User: The target is a DUF7673 family protein from Comamonas, possibly a single domain of it.

Target sequence: MPTDHPRLIDAELLAQLREAMKPMSPEEVARGKAALQRLFEFAQGFSGQPQKVACFLLSLYDSSRFTFDMTDLRALDKPVIQDCIAVLYMNSVRHNNVEKDIDGGEEALELLAARWNLGVQCEL

Starting minibinder: SDEELRRLIQRFEEEAKNYMRSKGEDPAVDFDFDASLTELVKQLLKFKKEHPEVFSKIRDMLFGPQ

A model of the two together, with the target as the first chain:
């Protein structure tokens, strides 16, 4: 039996489903992936900002081993903050595994952790 | 159409089960396809609330950019 009256309910419910099923646009994804790769390259540098970005990326990769202090974003230059925000937005919407979007993948992130000796420090 | 949406939800459930099995978990999804389409959509939206990570992965697998 077709439902006689729930068209308004069905239409509103279908709009909710359509919105929930809508992925990020290809352009938004490309910007997010590019931001992620830039941050990974930045994290290869020296001193405080690259170290903070390394913690940021590693915490997204494996939150059980690596923690990130959100107030460390205050210490980053504006372009770096903008890239962090783009990565957070993409990760929050897509729930992506960041290692799959970085050249070299999980191995590259483990080398980053080893370079900074971060597994002990980020946990603290 | 209604029939296309039912097939989409069936495909969604199938992929969600496959994903959860690939993670070594017993799938915690079992939609009632004997129910009305309205109830199926409500079940899918409830699944999103309860398993947002799985929902996002399957949505992007089926409809997302590569």
């Amino acid at each position: 039996m077709p439902t006689d009256h729930p068209r308004l309910i069905d239409a509103e419910l279908l709009a909710q489903l359509r919105e929930a099923m809508k992925p990020m646009s290809p352009e938004e994804v490309a910007r997010g992936k590019a931001a992620l790769q830039r941050l990974f390259e930045f994290a290869q540098g020296f001193s405080g900002q690259p170290q903070k970005v390394a913690c940021f990326l590693l915490s997204l990769y494996d939150s059980s081993r690596f923690t990130f202090d959100m107030t460390d974003l205050r210490a980053l230059d504006k372009p770096v903050i903008q890239d962090c925000i783009a990565v957070l937005y993409m990760n929050s919407v897509r729930h992506n595994n960041v290692e799959k979007d970085i050249d070299g993948g999980e191995e590259a992130l483990e080398l980053l952790a080893a370079r900074w000796n971060l597994g002990v420090q980020c946990e603290l | 159409s209604d029939e296309e949406l039912r097939r989409l939800i069936q495909r969604f459930e199938e992929e969600a089960k496959n994903y959860m099995r690939s993670k070594g978990e017993d799938p915690a999804v079992d939609f009632d396809f004997d129910a009305s389409l309205t109830e199926l959509v409500k079940q899918l939206l409830k699944f999103k609330k309860e398993h947002p990570e799985v929902f996002s992965k399957i949505r992007d697998m089926l409809f997302g950019p590569q």

Every structure and binding effect here is a computed prediction, not a measurement.

Would the binder with L45N and E53H be predicted to bind the target more weakly than the starting design, or more strongly?

Advisor: Much more weakly, most likely. On helix 2, L45 rests against the target's Q16 and L17, while E53 on helix 3 meets target H95. The variant has no reliable pose, so its contacts are unknown, but a polar asparagine plausibly suits L17 poorly. The starting design remains the parent.

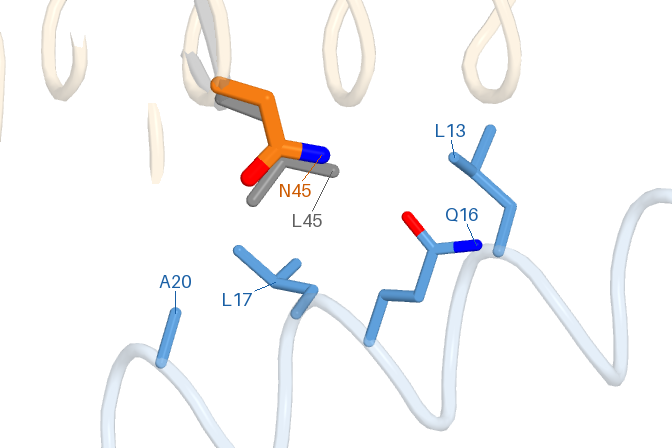
L45N laid onto the parent's pose near target Q16 and L17, with the old side chain gray, the new one orange and target residues blue. Dashes in these pictures mark polar contacts in a single prediction; only those that persist from model to model count as bonds in the text.

User: Say what L45S with F63Q does to the interaction.

Advisor: It is predicted to loosen it greatly, leaving no dependable pose. L45 covers target L17, and F63 on helix 3 covers target M21 and P23. Both substitutions put polar groups where hydrophobic ones were, so either could be responsible.

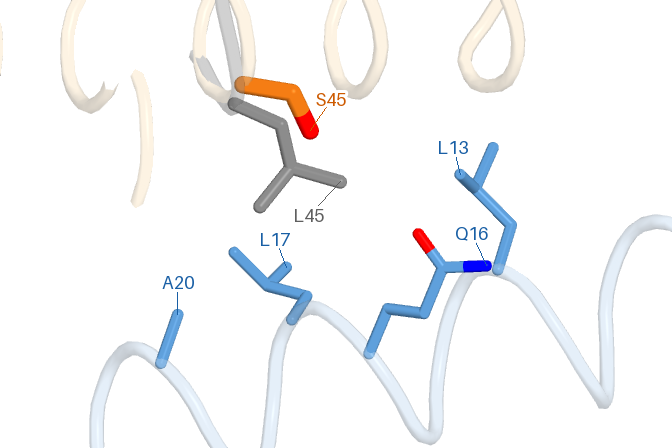
L45S laid onto the parent's pose near target Q16 and L17.

User: Do K42I and K57L render the binder less effective?

Advisor: Yes, far less effective in the prediction, with no trustworthy placement. K42 leans on target L13, and K57 only grazes the target's H95 to N97 loop. These modest contacts don't explain so large a loss.

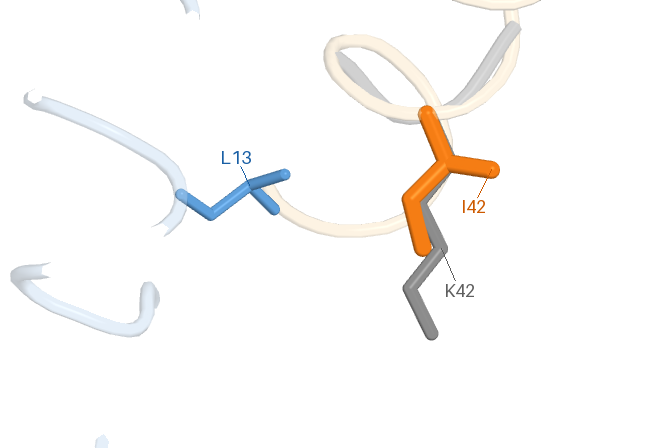
K42I beside target L13.

User: Assume V41I and S56A are introduced. Is binding predicted to drop?

Advisor: No, it's predicted to rise, and this design becomes the parent. Like valine, I41 sits against target L13 and L17, and its extra carbon may fill that hydrophobic patch better. A56 gives up serine's hydrogen bond to the target's V93 backbone but still touches H95. Elsewhere, binder L37 gains target I9, L45 loses L17, and Q66 loses its backbone hydrogen bond to K33. Neither substitution can be credited alone.

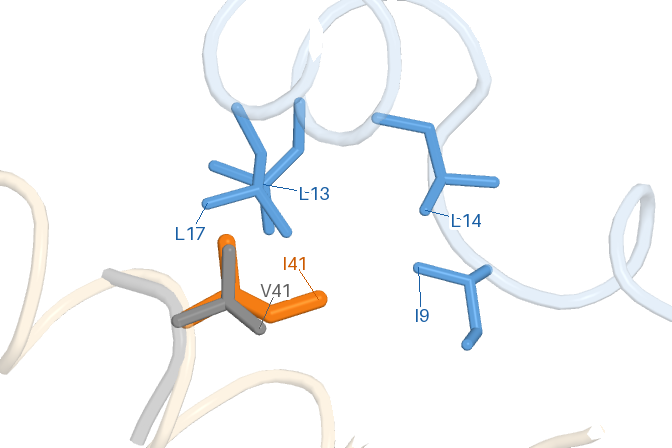
V41I among target I9, L13, L14 and L17.

User: Is the variant with T38N and K42R predicted to be a stronger binder?

Advisor: No, it is expected to bind about as well, so the parent stays. On helix 2, T38 merely brushes target I9 and L13, whereas N38 lies against both and hydrogen-bonds to the backbone of L8 and D10. R42 touches L13 as lysine does. The added contacts bring no net predicted gain in this pairing.

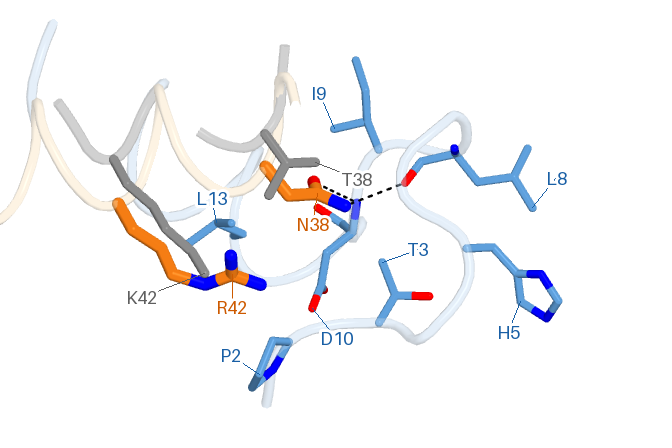
T38N and K42R near target L8, I9, D10 and L13.

User: Describe how the design with I41Y and R59Q binds compared with the parent.

Advisor: It is predicted to bind far more weakly, with no credible pose. Tyrosine may be too bulky for I41's place against target L13 and L17. On helix 3, R59 lies along target M21 and hydrogen-bonds to the V93 backbone, a span that the shorter glutamine may not manage.

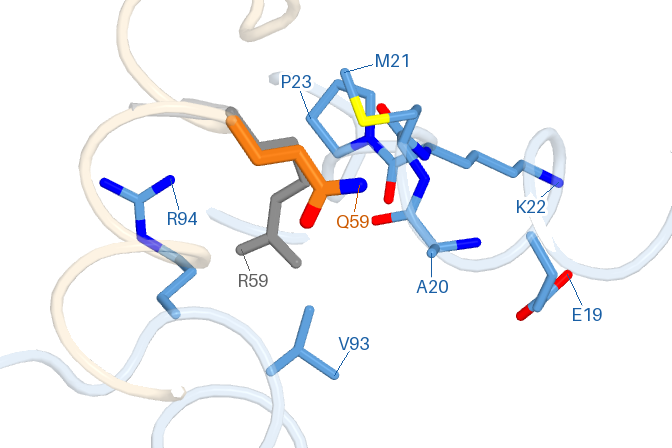
R59Q laid onto the parent's pose near target M21 and V93.

User: Would the design with K57A and F63L be predicted to bind more weakly or more strongly?

Advisor: More weakly, most likely. A57 loses lysine's faint touch on target H95. L63 still meets target M21 and P23, though with less surface than an aromatic ring offers. Binder L45 regains L17, but F12 on helix 1 loses M21, so thinner coverage of that methionine may be the cost.

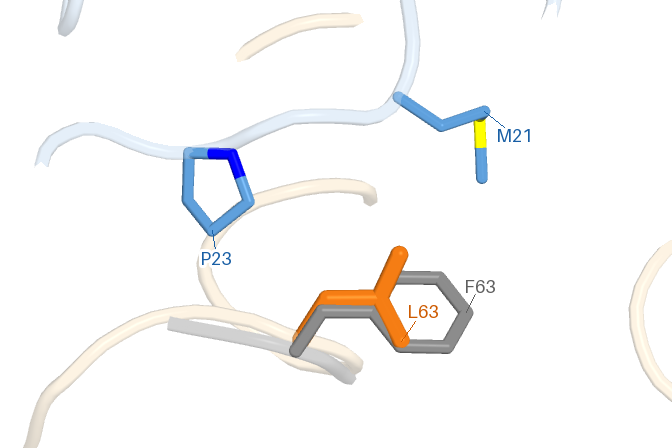
F63L beside target M21 and P23.

User: What do L5V and R59W do to the interaction?

Advisor: They loosen it sharply in the prediction, and the pose becomes uncertain. Valine shortens L5, which reaches from helix 1 to target L17. Tryptophan is hydrophobic enough for target M21, but its rigid ring probably cannot reproduce arginine's reach to the V93 backbone.

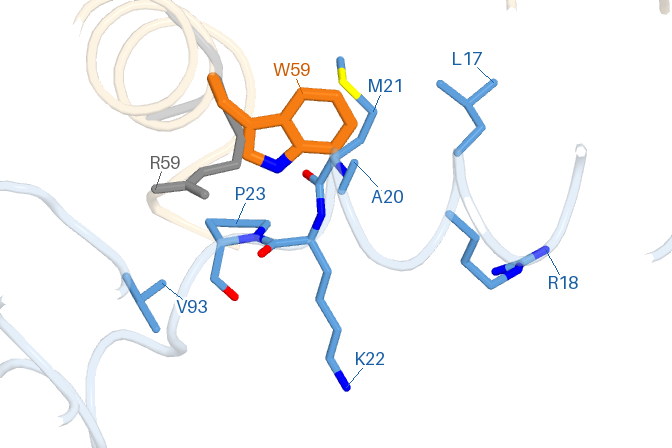
R59W laid onto the parent's pose near target M21 and V93.

User: Do I9L and R59A make the binder less effective?

Advisor: Yes, it is predicted to be much less effective, with no settled pose. The binder's own I9 has no lasting target contact, while alanine removes the chain that touches target M21 and bonds to V93. R59A is the likelier cause, though I9L could disturb the binder's core.

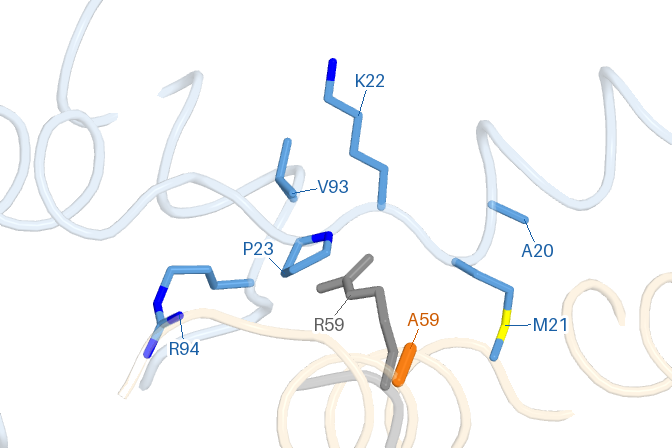
R59A laid onto the parent's pose near target M21 and V93.

User: With L37I and A56Q, is binding predicted to drop?

Advisor: Yes, predicted to drop steeply. I37 keeps leucine's contact with target I9, and Q56 keeps target H95 while adding a hydrogen bond to the S92 backbone. The contacts don't account for the loss. Glutamine may crowd a tight spot, or the branched isoleucine may strain helix 2.

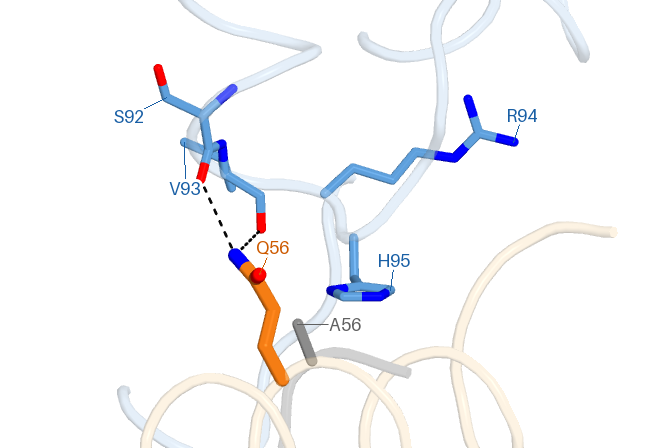
A56Q beside target S92 and H95.

User: Is the design with F12R and R59K expected to be a stronger binder?

Advisor: No, it's predicted to be far weaker, and it cannot be placed with confidence. Binder F12 and R59 both touch target M21. R12 would bring a charge to that hydrophobic side chain, while K59 keeps arginine's charge but has less reach for the V93 backbone.

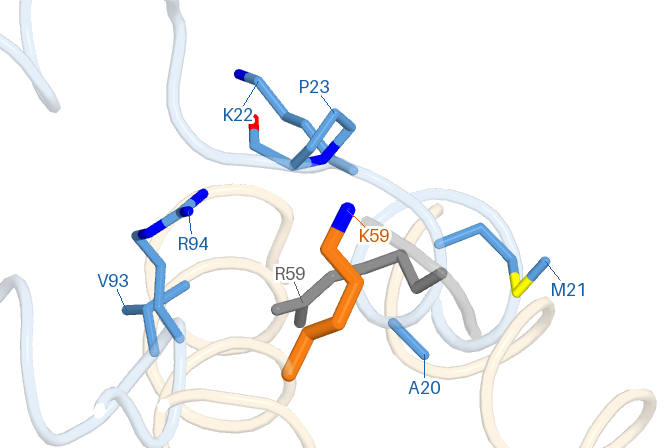
R59K laid onto the parent's pose near target M21 and V93.

User: How does the design with T38N and I58A compare with the parent?

Advisor: It is predicted to bind more tightly and becomes the new parent. N38 again replaces threonine's light touch with packing against target I9 and L13 and hydrogen bonds to the L8 and D10 backbone, which is accessible in this loop. Position 58 has no lasting target contact either way. Binder K57 gains a hydrogen bond to the H95 backbone, and F63 loses M21. Since T38N with K42R is neutral, either I58A helps indirectly, perhaps by letting helix 3 settle, or K42R offsets a benefit of N38.

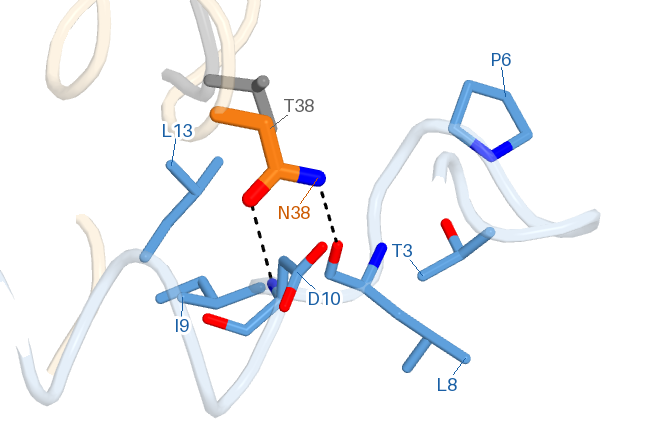
T38N beside target L8, I9, D10 and L13.

User: Would the design with L45I and E53M be expected to bind more weakly or more strongly?

Advisor: Far more weakly, most likely. I45 still touches target Q16 and M53 still touches H95, but target R94 loses both its salt bridge with binder D60 and its hydrogen bond with the P65 backbone. This suggests that small changes can unseat the far end of helix 3.

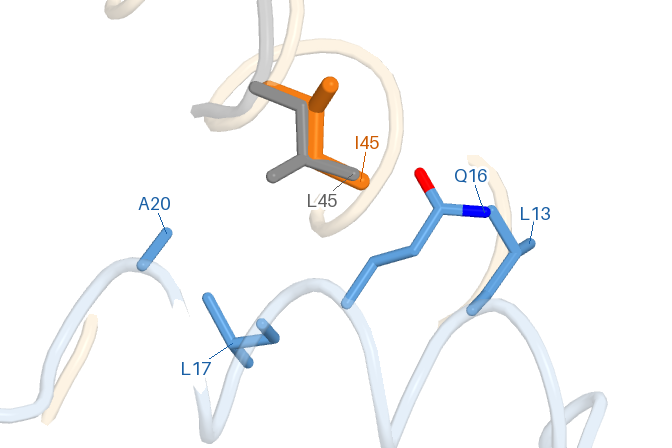
L45I near target Q16 and L17.

User: Say what L45F with K48M does to the interaction.

Advisor: It is expected to loosen it. F45 extends leucine's contact with target Q16 to L13 and L17, but M48 only skims target A20, where lysine rests firmly. The ring may fit awkwardly despite touching more, or losing K48 may outweigh any gain.

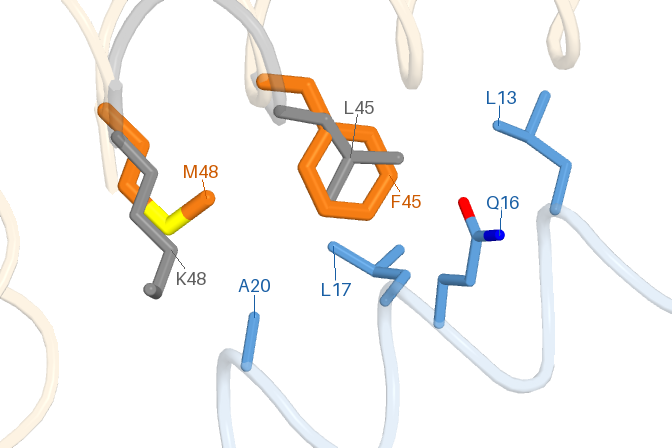
L45F and K48M along target L13, Q16, L17 and A20.

User: Do N38K and R59K render the binder less effective?

Advisor: Yes, far less effective, as modelled. K38 stays against target I9 and L13 but loses the amide's backbone hydrogen bonds. K59 keeps M21, yet bonds to the backbone of A20 and K22 instead of V93. Binder F12 and L44 lose M21, F63 trades P23 for M21, and K57 gains a hydrogen bond to N97. The new bonds apparently cannot replace the old arrangement.

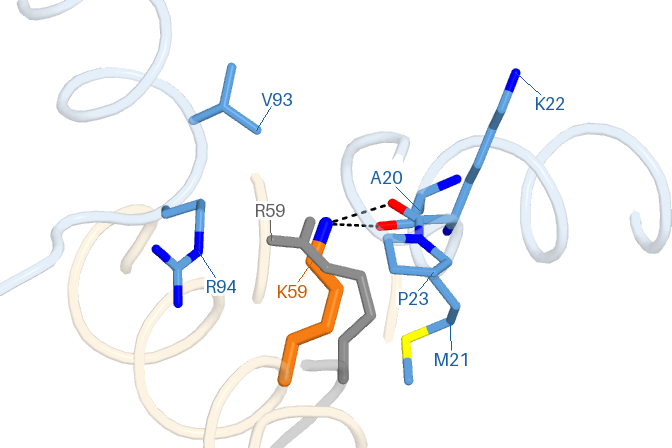
R59K near target A20, M21, K22 and V93.

User: Assume L44R and K48R are introduced. Is binding predicted to drop?

Advisor: Yes, predicted to drop heavily, and the pose shifts. L44 on helix 2 covers target L17 and M21. R44 leaves them for A20, S92 and V93, bonding to the backbone of the latter two, while R48 swaps A20 for a salt bridge with target E19. Binder E53 loses H95, and D60 and P65 lose R94. A charge at 44 probably cannot sit on the hydrophobic patch.

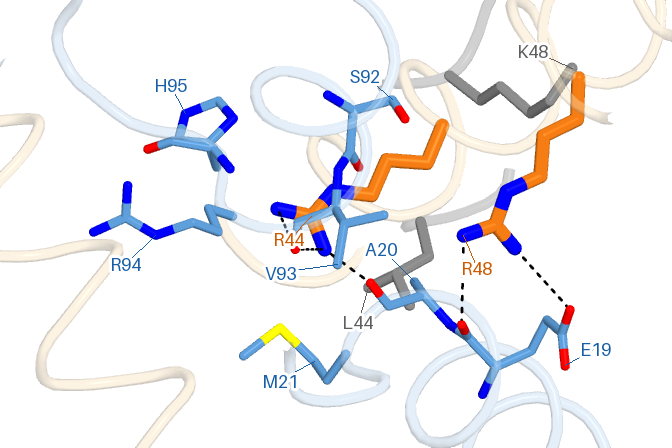
L44R and K48R near target E19, A20, S92 and V93, with the old binder laid onto the new pose.

User: Is the variant with I41W and A56I predicted to be a stronger binder?

Advisor: No, it's expected to be much weaker, with no convincing pose. Both substitutions add bulk, at 41 against target L13 and L17 and at 56 against H95. Crowding would also fit the earlier results with tyrosine at 41 and glutamine at 56.

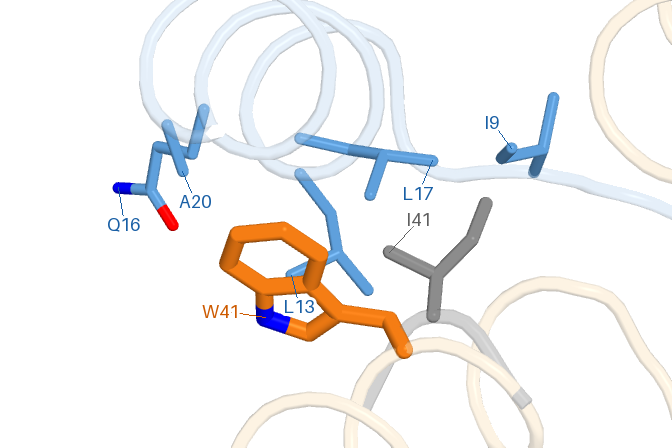
I41W near target L13 and L17.

User: Describe how the design with F12I and K57T binds compared with the parent.

Advisor: It is predicted to bind far more weakly. I12 keeps target M21, and T57 still touches H95 but loses lysine's hydrogen bond to its backbone. Binder F63 gains M21 while L44 loses it, and D60 and P65 both release R94. A weaker hold on that target loop may explain the drop.

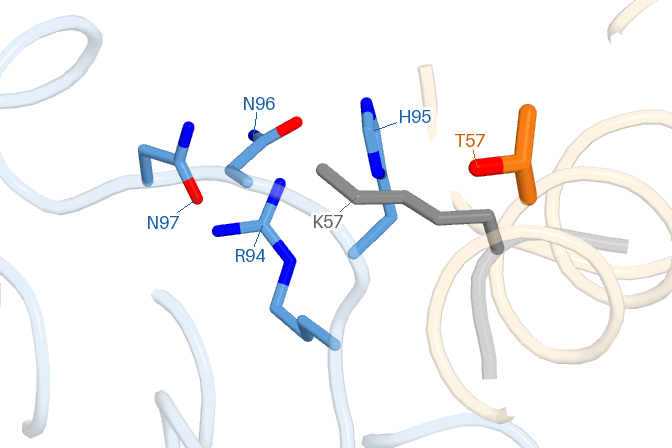
K57T beside target R94, H95, N96 and N97.

User: Which design is best overall?

Advisor: The one carrying T38N, V41I, S56A and I58A. It is predicted to bind far better than the starting design, with a confidently modelled interface.

Final sequence: SDEELRRLIQRFEEEAKNYMRSKGEDPAVDFDFDASLNELIKQLLKFKKEHPEVFAKARDMLFGPQ

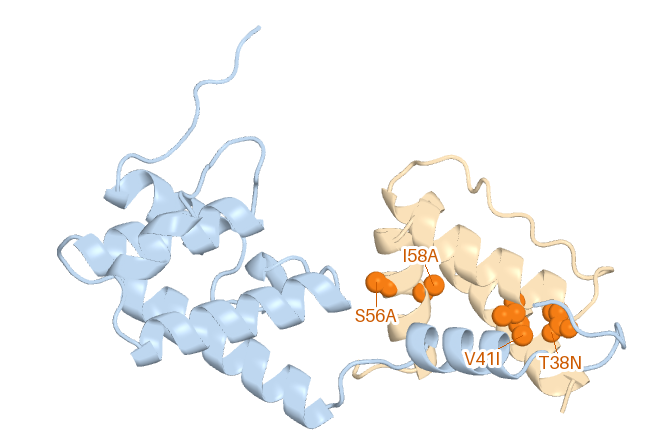
The final complex, with the target pale blue, the binder pale orange and the side chains that differ from the start as orange spheres.

User: What does this target want from a binder?

Advisor: The predictions favor hydrophobic coverage of the target's L13, L17 and M21, flanked by hydrogen bonds to its loop backbones. On the binder, that means medium aliphatic side chains at 41, 44 and 45, phenylalanines at 12, 55 and 63 along the target's A20 to P23 stretch, and K48 against A20.

For polar anchors, they favor binder N38 at the target's L8 and D10 backbone, K57 at H95, D60 paired with R94, and R59 bridging M21 and V93. Every design replacing R59 is predicted to be far weaker. Small alanines suit 56 and 58.

They disfavor large rings at 41, bulk at 56, polar or charged residues at 12, 44 and 45, and changes that release target R94. Because the substitutions come in pairs, each single-position preference is an inference.